Q: What does an antibody have to contend with at this site on the DUF3783 domain-containing protein from Clostridium?

A: Mixed chemistry. A hydrophobic patch beside a strand with available backbone groups is surrounded by acidic and basic side chains, so one binder must cover nonpolar surface while satisfying the charges around it. All structures and binding changes here are computed predictions, not experimental observations.

Q: The target sequence is: MTLNNDKLILIYGFNQEEIVNIGELVLSNKLVKFKVIDRHMGKMKIESIIQGLILPVAHGIVSNEKVVLFNNLDDEELEKTIKVFRNSVDRKTIFAVVTPTSIKWTFDDLLEHLVEERKWAERRKK

The starting antibody Fv is: VH: EVQLVQSGAEVKKPGSSVKVSCKASGGTFSSYSNNWVRQAPGQGLEWMGGIDVDTGTTNYAQKFQGRVTITADESTSTAYMELSSLRSEDTAVYFCARQFEFRVDLEDIWGQGTMVTVSS VL: QSVLTQPPSASGTPGLRVTISCSGSSSIIRKMIRNWYQHLPGTAPKLLIHSLNPDQSGVPDRFSGSKSGTSASLAISGLQSEDEADYYCAASSRRIPYMVFGGGTKLTVL

In silico complex, binder last:
């Protein structure tokens, strides 16, 4: 269920102005630090991204999705961070956790699963 | 459409056991909590326990510790709750519920409920 | 004994607002994920409010949740006769398999 590694927020799909604004939110609200995933990191495993490895890799799957991943945050940290971010980021932003299963996946694989979960939830609204 | 389908109603004698199944259909069985909640007639909702299907880790409410066993079978996308040493007070509707594995803000999915009647 | 305490009943007038309280320890109300469920006889509980995402699919805007200290609240504005149901506060975690429910509140619409 839980991971036992460094607390970290990973963000993907935000432009530079949005990233600056997120940085200000993290500092002013004393949130867990964040790292940016860019589109060239799609074939990297989540665990490698968390460890700080940056490898030149082939282009990953291009997506318009905005994603915030929470690594090893507790429930209170999740609530605080999501509340802060929802006031400032696109409504369709995906909020998810890194799990013992997904930490071993590439970002492209995880993104594919996150998009499928959103589609599933949207079908229930109709 | 993804849904949780539970096994049918059961009538049991005191002292016996019941095992209720909860199968996911229309989607994949993923590694997140599968929880069991019951409601006896005229009573409130009561959590019995849950399992993290990815790790096999279980957690049971103190009231049911020693009588309840929750398991999962990934190959059939099915979770099970077994309650032993049944008493008349165990007459209830039993629900299974699942949370999405990755997204933290999506609503949980509930099975239709299974009526278990314990009578002599 | 429930670690989450709700009044056993509440009542309200159509068109007006009603609030249902839920008390617990600071470790539960502040630190865990809080949920509110609507429960109608013969059906599975329906999630109304999730502390990580207050905008739930198929839930009218007139349902809202809040917290203060050791208490959480469900508010229903513009009360309608179909809102007559049992309401449960609950707490859960993304860290371990765990849920807890309050004792429930029977809401009557007069």
């Amino acid at each position: 269920m839980t991971l036992n590694n460094d607390k970290l927020i990973l963000i993907y799909g935000f432009n530079q102005e949005e990233i600056v604004n997120i940085g200000e939110l993290v500092l002013s609200n004393k949130l867990v630090k964040f790292k940016v995933i860019d589109r060239h990191m799609g074939k990297m495993k989540i665990e490698s991204i968390i460890q700080g490895l940056i490898l030149p890799v082939a282009h990953g799957i291009v997506s318009n999705e905005k994603v915030v991943l929470f690594n090893n945050l507790d429930d209170e940290e999740l609530e605080k961070t999501i509340k802060v971010f929802r006031n400032s980021v696109d409504r369709k932003t995906i909020f998810a956790v890194v799990t013992p299963t997904s930490i071993k996946w590439t970002f492209d694989d995880l993104l594919e699963h996150l998009v499928e979960e959103r589609k599933w939830a949207e079908r229930r609204k109709k | 459409e993804v849904q949780l389908v539970q096994s049918g109603a059961e009538v049991k004698k005191p002292g016996s056991s019941v095992k209720v199944s909860c199968k996911a259909s229309g989607g994949t069985f993923s590694s997140y909590s599968n929880n069991w909640v019951r409601q006896a007639p005229g009573q409130g909702l009561e959590w019995m326990g849950g399992i993290d299907v990815d790790t096999g880790t279980t957690n049971y409410a103190q009231k049911f510790q020693g009588r309840v066993t929750i398991t999962a079978d990934e190959s059939t996308s099915t979770a099970y709750m077994e309650l032993s040493s049944l008493r008349s007070e165990d007459t209830a509707v039993y629900f299974c519920a699942r949370q999405f594995e990755f997204r933290v803000d999506l609503e949980d999915i509930w099975g239709q409920g299974t009526m278990v009647t314990v009578s002599s | 004994q429930s670690v989450l305490t709700q009044p056993p009943s509440a009542s309200g007038t159509p068109g007006l607002r009603v609030t249902i309280s839920c008390s617990g320890s600071s470790s539960i109300i502040r630190k865990m994920i809080r949920n509110w469920y609507q429960h109608l006889p013969g059906t599975a509980p329906k999630l109304l409010i999730h502390s990580l995402n207050p905008d739930q699919s198929g839930v009218p805007d007139r349902f809202s949740g809040s917290k203060s200290g050791t208490s959480a609240s469900l508010a229903i504005s513009g009360l309608q006769s179909e809102d007559e149901a049992d309401y449960y506060c609950a707490a859960s975690s993304r860290r371990i398999p765990y849920m807890v429910f309050g004792g429930g509140t029977k809401l009557t619409v007069l």

How are residues identified?

A: Numbering is sequential along each chain, not an antibody scheme. Binder residues are marked heavy-chain or light-chain, and unmarked residues are the target's. Each step is compared with the parent sequence, the best design up to that point.

Q: What happens with heavy-chain V104G?

A: This CDR-H3 valine packs against F95 and V97 and forms a backbone hydrogen bond with F95. The variant is predicted to bind worse. Glycine keeps the bond but loses the packing, which suggests that this strand needs side-chain cover as well as backbone pairing.

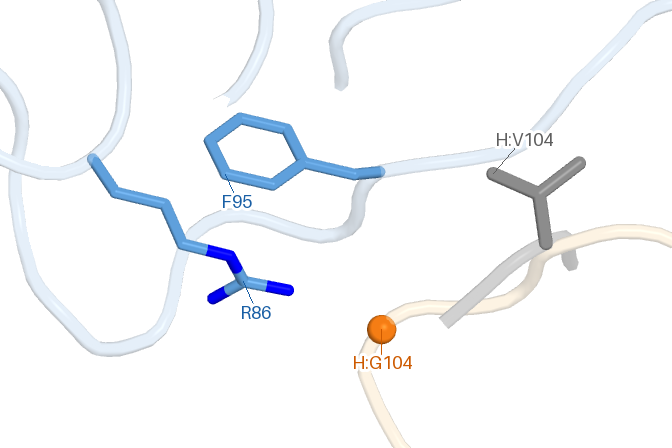
Heavy-chain V104G near R86 and F95, with the old side chain in gray laid onto the new pose, the new residue in orange and target residues in blue. Dashes in these pictures mark polar contacts in a single prediction; the description keeps to bonds found in a majority of the models.

Q: And light-chain R94I, in CDR-L3?

A: The arginine lies against L78 while its backbone hydrogen-bonds to D75. Isoleucine comes out behind in the prediction. Both contacts survive, so they do not explain the result; losing a positive charge near an acidic helix is one possibility.

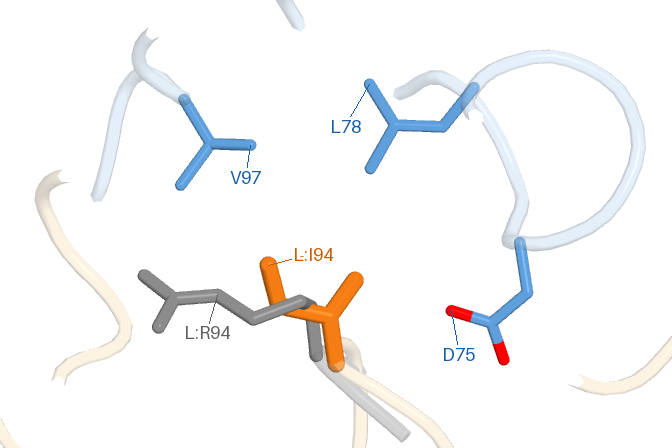
Light-chain R94I with D75, L78 and V97.

Q: What about heavy-chain F102M together with light-chain I33L?

A: The CDR-H3 phenylalanine pairs its backbone with V97 and touches T99, S102, W105, L110, H113, L114 and E117. The CDR-L1 isoleucine rests on D75. The pair is predicted to bind more tightly and becomes the parent sequence. Methionine keeps all those contacts except T99 and E117, and leucine still meets D75. A flexible side chain may fit the hydrophobic patch more easily than a ring, but neither replacement can be credited alone.

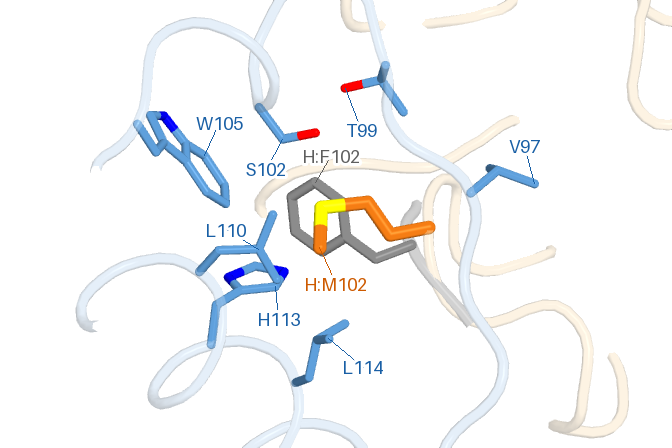
Heavy-chain F102M with V97, W105, L110, H113 and L114.

Q: How does heavy-chain F100L/I109N with light-chain S93N fare?

A: In CDR-H3, the phenylalanine packs on E117 and W120, and the isoleucine on R124. The CDR-L3 serine hydrogen-bonds to D75. This combination is predicted to be strongly deleterious. Leucine retains only E117, the heavy-chain asparagine just grazes R124, and the light-chain asparagine finds no stable partner. Any of these losses could contribute.

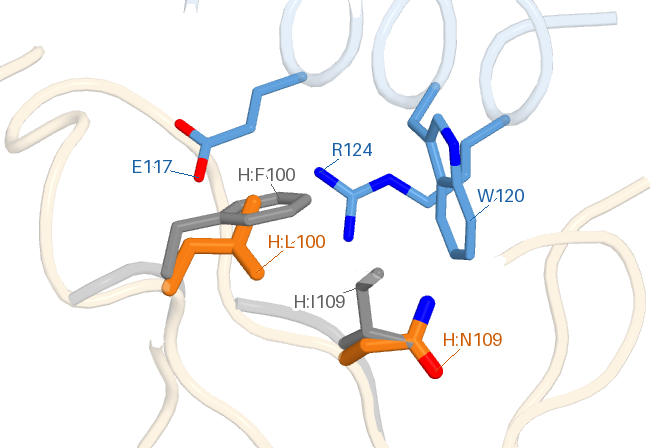
Heavy-chain F100L/I109N with E117, W120 and R124.

Q: What does light-chain S92T do?

A: This CDR-L3 serine only brushes D75. Threonine is superior by the score and is carried forward. It makes no more contact than serine, so the interface offers no explanation, although a branched side chain might steady the loop.

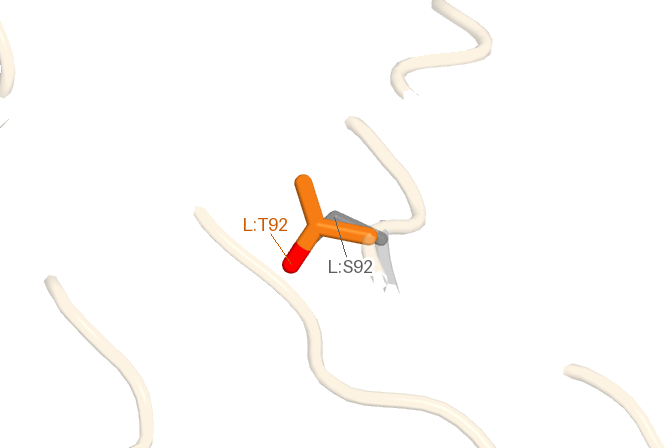
Light-chain S92T, with no target residue close enough to be drawn.

Q: And heavy-chain R103L?

A: This CDR-H3 arginine packs on I94, L114 and E117, bonds to E117 through its backbone, and sits near the similarly charged R118. The replacement is predicted to be neutral, so the parent sequence stays. Leucine gives up I94 and packs against R118. Relief of charge repulsion may be offset by lost packing, including that of heavy-chain M102 on L110.

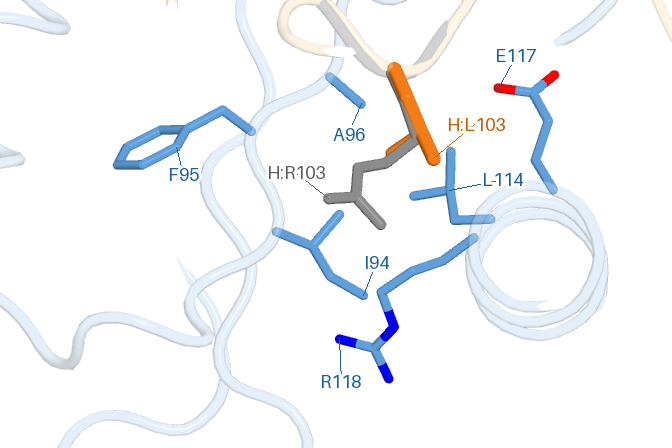
Heavy-chain R103L with I94, L114, E117 and R118.

Q: What comes of light-chain R95S?

A: This CDR-L3 arginine hydrogen-bonds to N72 and the L73 backbone, packs on D74, and uses its own backbone to bond with M1 and T2. The variant is predicted to bind more weakly. Serine makes only glancing contacts, probably because it is too short to reach the polar groups of that target loop.

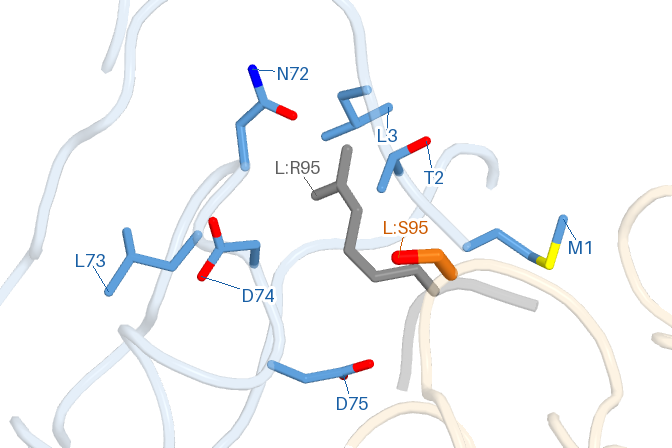
Light-chain R95S with M1, T2, N72, L73 and D74.

Q: What about light-chain Q56V, in CDR-L2?

A: The glutamine has no lasting contact with the target. The prediction is essentially unchanged, and the replacement is not kept. Valine finds no partner either, as fits a position outside the interface.

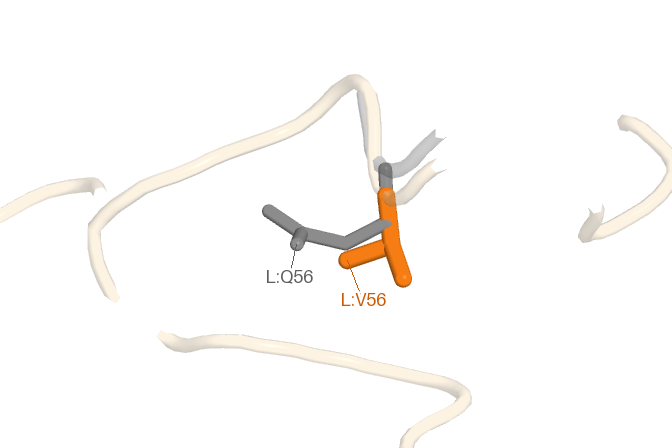
Light-chain Q56V, with no target residue near enough to show.

Q: Suppose heavy-chain R103L and light-chain R95S are combined?

A: The heavy-chain arginine lies against I94, L114 and E117, and the light-chain arginine ties M1 and T2 to the loop at N72. The pair comes out level in the prediction and is not adopted. Leucine packs on L114, E117 and R118, while serine holds a backbone bond to M1. The cost of that serine alone does not show here, so its effect seems to depend on the rest of the interface.

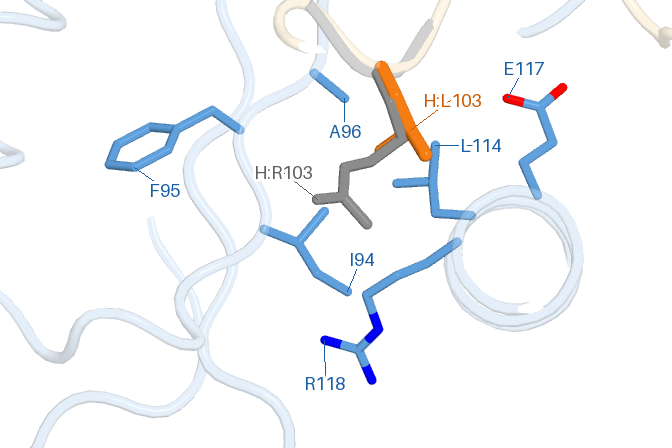
Heavy-chain R103L with I94, L114, E117 and R118.

Q: And heavy-chain M102V with light-chain R95N?

A: The methionine covers S102, W105, L110, H113 and L114, and the arginine bonds to M1, T2, N72 and L73. This design is inferior by the score. Valine keeps the backbone bond to V97 but packs only on W105 and H113, while asparagine touches just T2. Both may lack reach, though their effects cannot be separated.

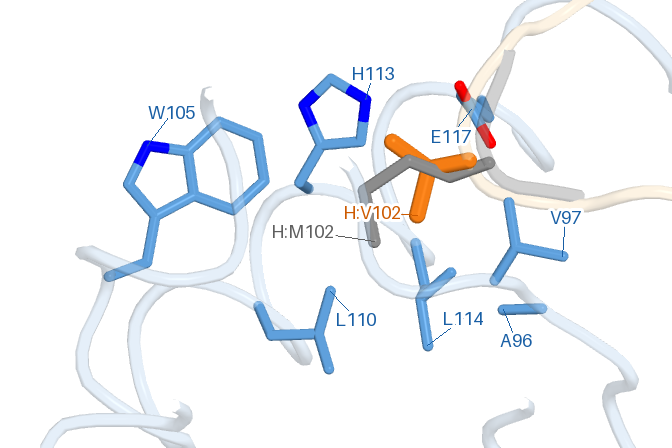
Heavy-chain M102V with V97, W105, L110, H113 and L114.

Q: How about heavy-chain I109Y with light-chain D55Y?

A: The isoleucine contacts W120 and R124, and the CDR-L2 aspartate forms a salt bridge with R91. Predicted binding is about the same, leaving the parent sequence in place. The heavy-chain tyrosine keeps both contacts, and the light-chain tyrosine packs on R91. An aromatic ring against arginine may make up for the lost ion pair.

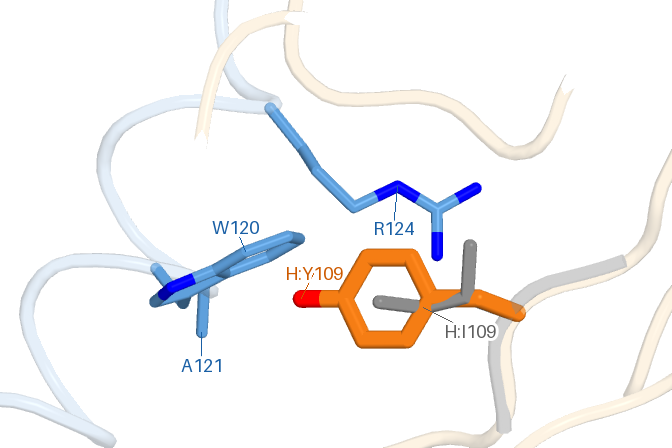
Heavy-chain I109Y with W120 and R124.

Q: What follows from heavy-chain T28M with light-chain K31R/R95G?

A: The CDR-H1 threonine bonds to W120 through its backbone, the CDR-L1 lysine skims D75 and E76, and the arginine engages M1, T2 and N72 through D74. The variant is predicted to bind far worse. Methionine keeps the backbone bond and the new arginine gains a salt bridge to D74, but glycine retains only its bond to M1. Lost loop contacts and a floppier CDR-L3 are plausible causes, though none is isolated.

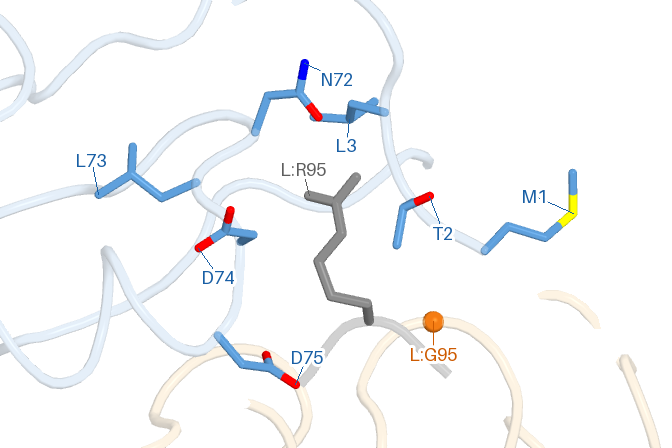
Light-chain R95G with M1, T2, N72, L73 and D74.

Q: And light-chain S93D?

A: The serine is hydrogen-bonded to D75. Aspartate falls far behind in the prediction. Like asparagine earlier, it makes no stable contact, suggesting that the small hydroxyl suits this spot, and its charge may also repel D75. Light-chain R34 and R94 gain salt bridges to D75, but heavy-chain V104 loses its backbone bond with F95.

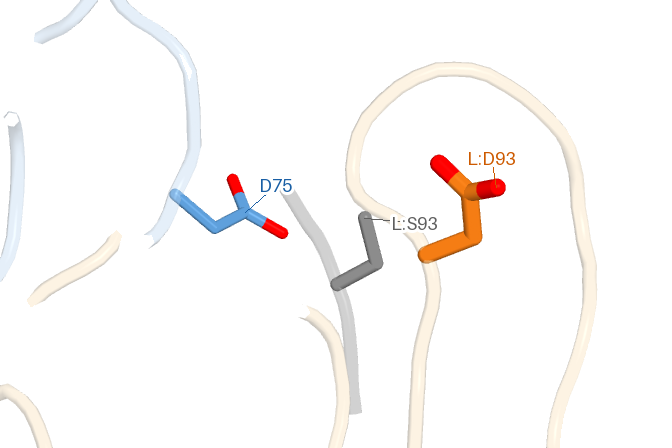
Light-chain S93D with D75.

Q: What about heavy-chain S31D with light-chain R95S?

A: The CDR-H1 serine scarcely meets H113 and E117, while the arginine has its network around N72. Together the replacements are predicted to bind much more weakly. Aspartate packs on and hydrogen-bonds to H113, but the light-chain network disappears, and heavy-chain R103 loses its backbone bond to E117. The new bond apparently cannot cover those losses.

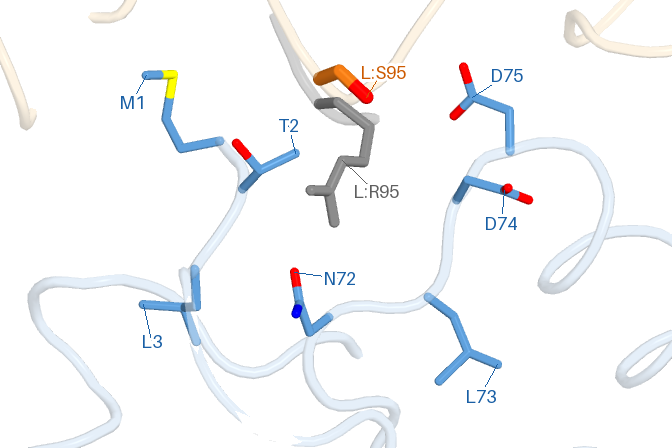
Light-chain R95S with M1, T2, N72, L73 and D74.

Q: How does heavy-chain S31D/F100H/R103L turn out?

A: The serine lightly touches H113 and E117, the phenylalanine packs on E117 and W120, and the arginine lies on I94, L114 and E117, near R118. The trio is predicted to be beneficial and becomes the parent sequence. Aspartate bonds to H113, despite the nearby charge of E117. Histidine gives up W120 but hydrogen-bonds to E117, as heavy-chain T28 now does, and leucine packs on L114, E117 and R118. Better polar pairing along this helix may explain the gain, which belongs to the combination.

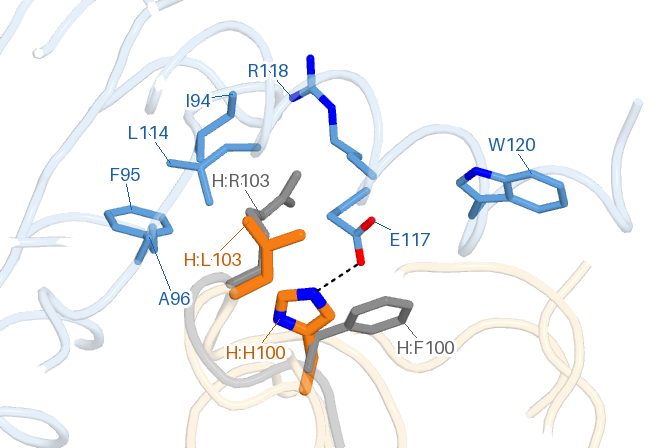
Heavy-chain F100H/R103L with L114, E117, R118 and W120.

Q: And heavy-chain T28S with light-chain R95K?

A: The threonine packs on H113 and bonds to E117 through both side chain and backbone. The arginine bonds to N72 and L73 and packs on D74. The score shows little difference, so neither is kept. Serine retains only the backbone bond, while lysine preserves the bonds to N72 and L73 and adds a backbone bond to M1. Another long, positive side chain can apparently do the arginine's job.

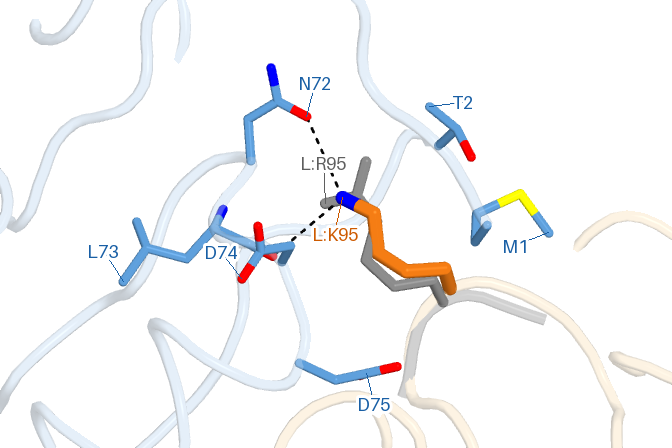
Light-chain R95K with M1, N72, L73 and D74.

Q: Which design is best overall?

A: The one carrying heavy-chain S31D/F100H/F102M/R103L and light-chain I33L/S92T. It is predicted to bind far better than the start, with a confidently modelled interface.

Its sequence is: VH: EVQLVQSGAEVKKPGSSVKVSCKASGGTFSDYSNNWVRQAPGQGLEWMGGIDVDTGTTNYAQKFQGRVTITADESTSTAYMELSSLRSEDTAVYFCARQHEMLVDLEDIWGQGTMVTVSS VL: QSVLTQPPSASGTPGLRVTISCSGSSSIIRKMLRNWYQHLPGTAPKLLIHSLNPDQSGVPDRFSGSKSGTSASLAISGLQSEDEADYYCAATSRRIPYMVFGGGTKLTVL

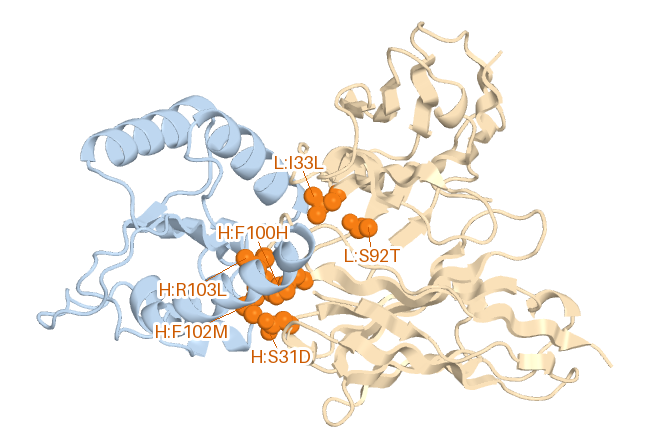
The final complex, with the target pale blue, the binder pale orange and side chains that differ from the start as orange spheres.

Q: What does this target want from a binder?

A: The predictions favor a CDR-H3 that pairs its backbone with F95 and V97 and covers the adjoining surface with nonpolar side chains: methionine at heavy-chain 102 and valine at 104. Along H113 and E117, they favor hydrogen-bonding partners at heavy-chain 31 and 100 combined with leucine at 103. Around the rim, heavy-chain D105 and E107 pair with R86 and R124, while light-chain R30, R34 and K67 meet E76 and E79.

In CDR-L3, the preferred pattern is threonine at light-chain 92, serine at 93 facing D75, arginine at 94, and arginine or lysine at 95. The predictions argue against stripping the side chain from heavy-chain 104, putting aspartate at light-chain 93 or isoleucine at 94, and, in most combinations, placing a short residue at light-chain 95.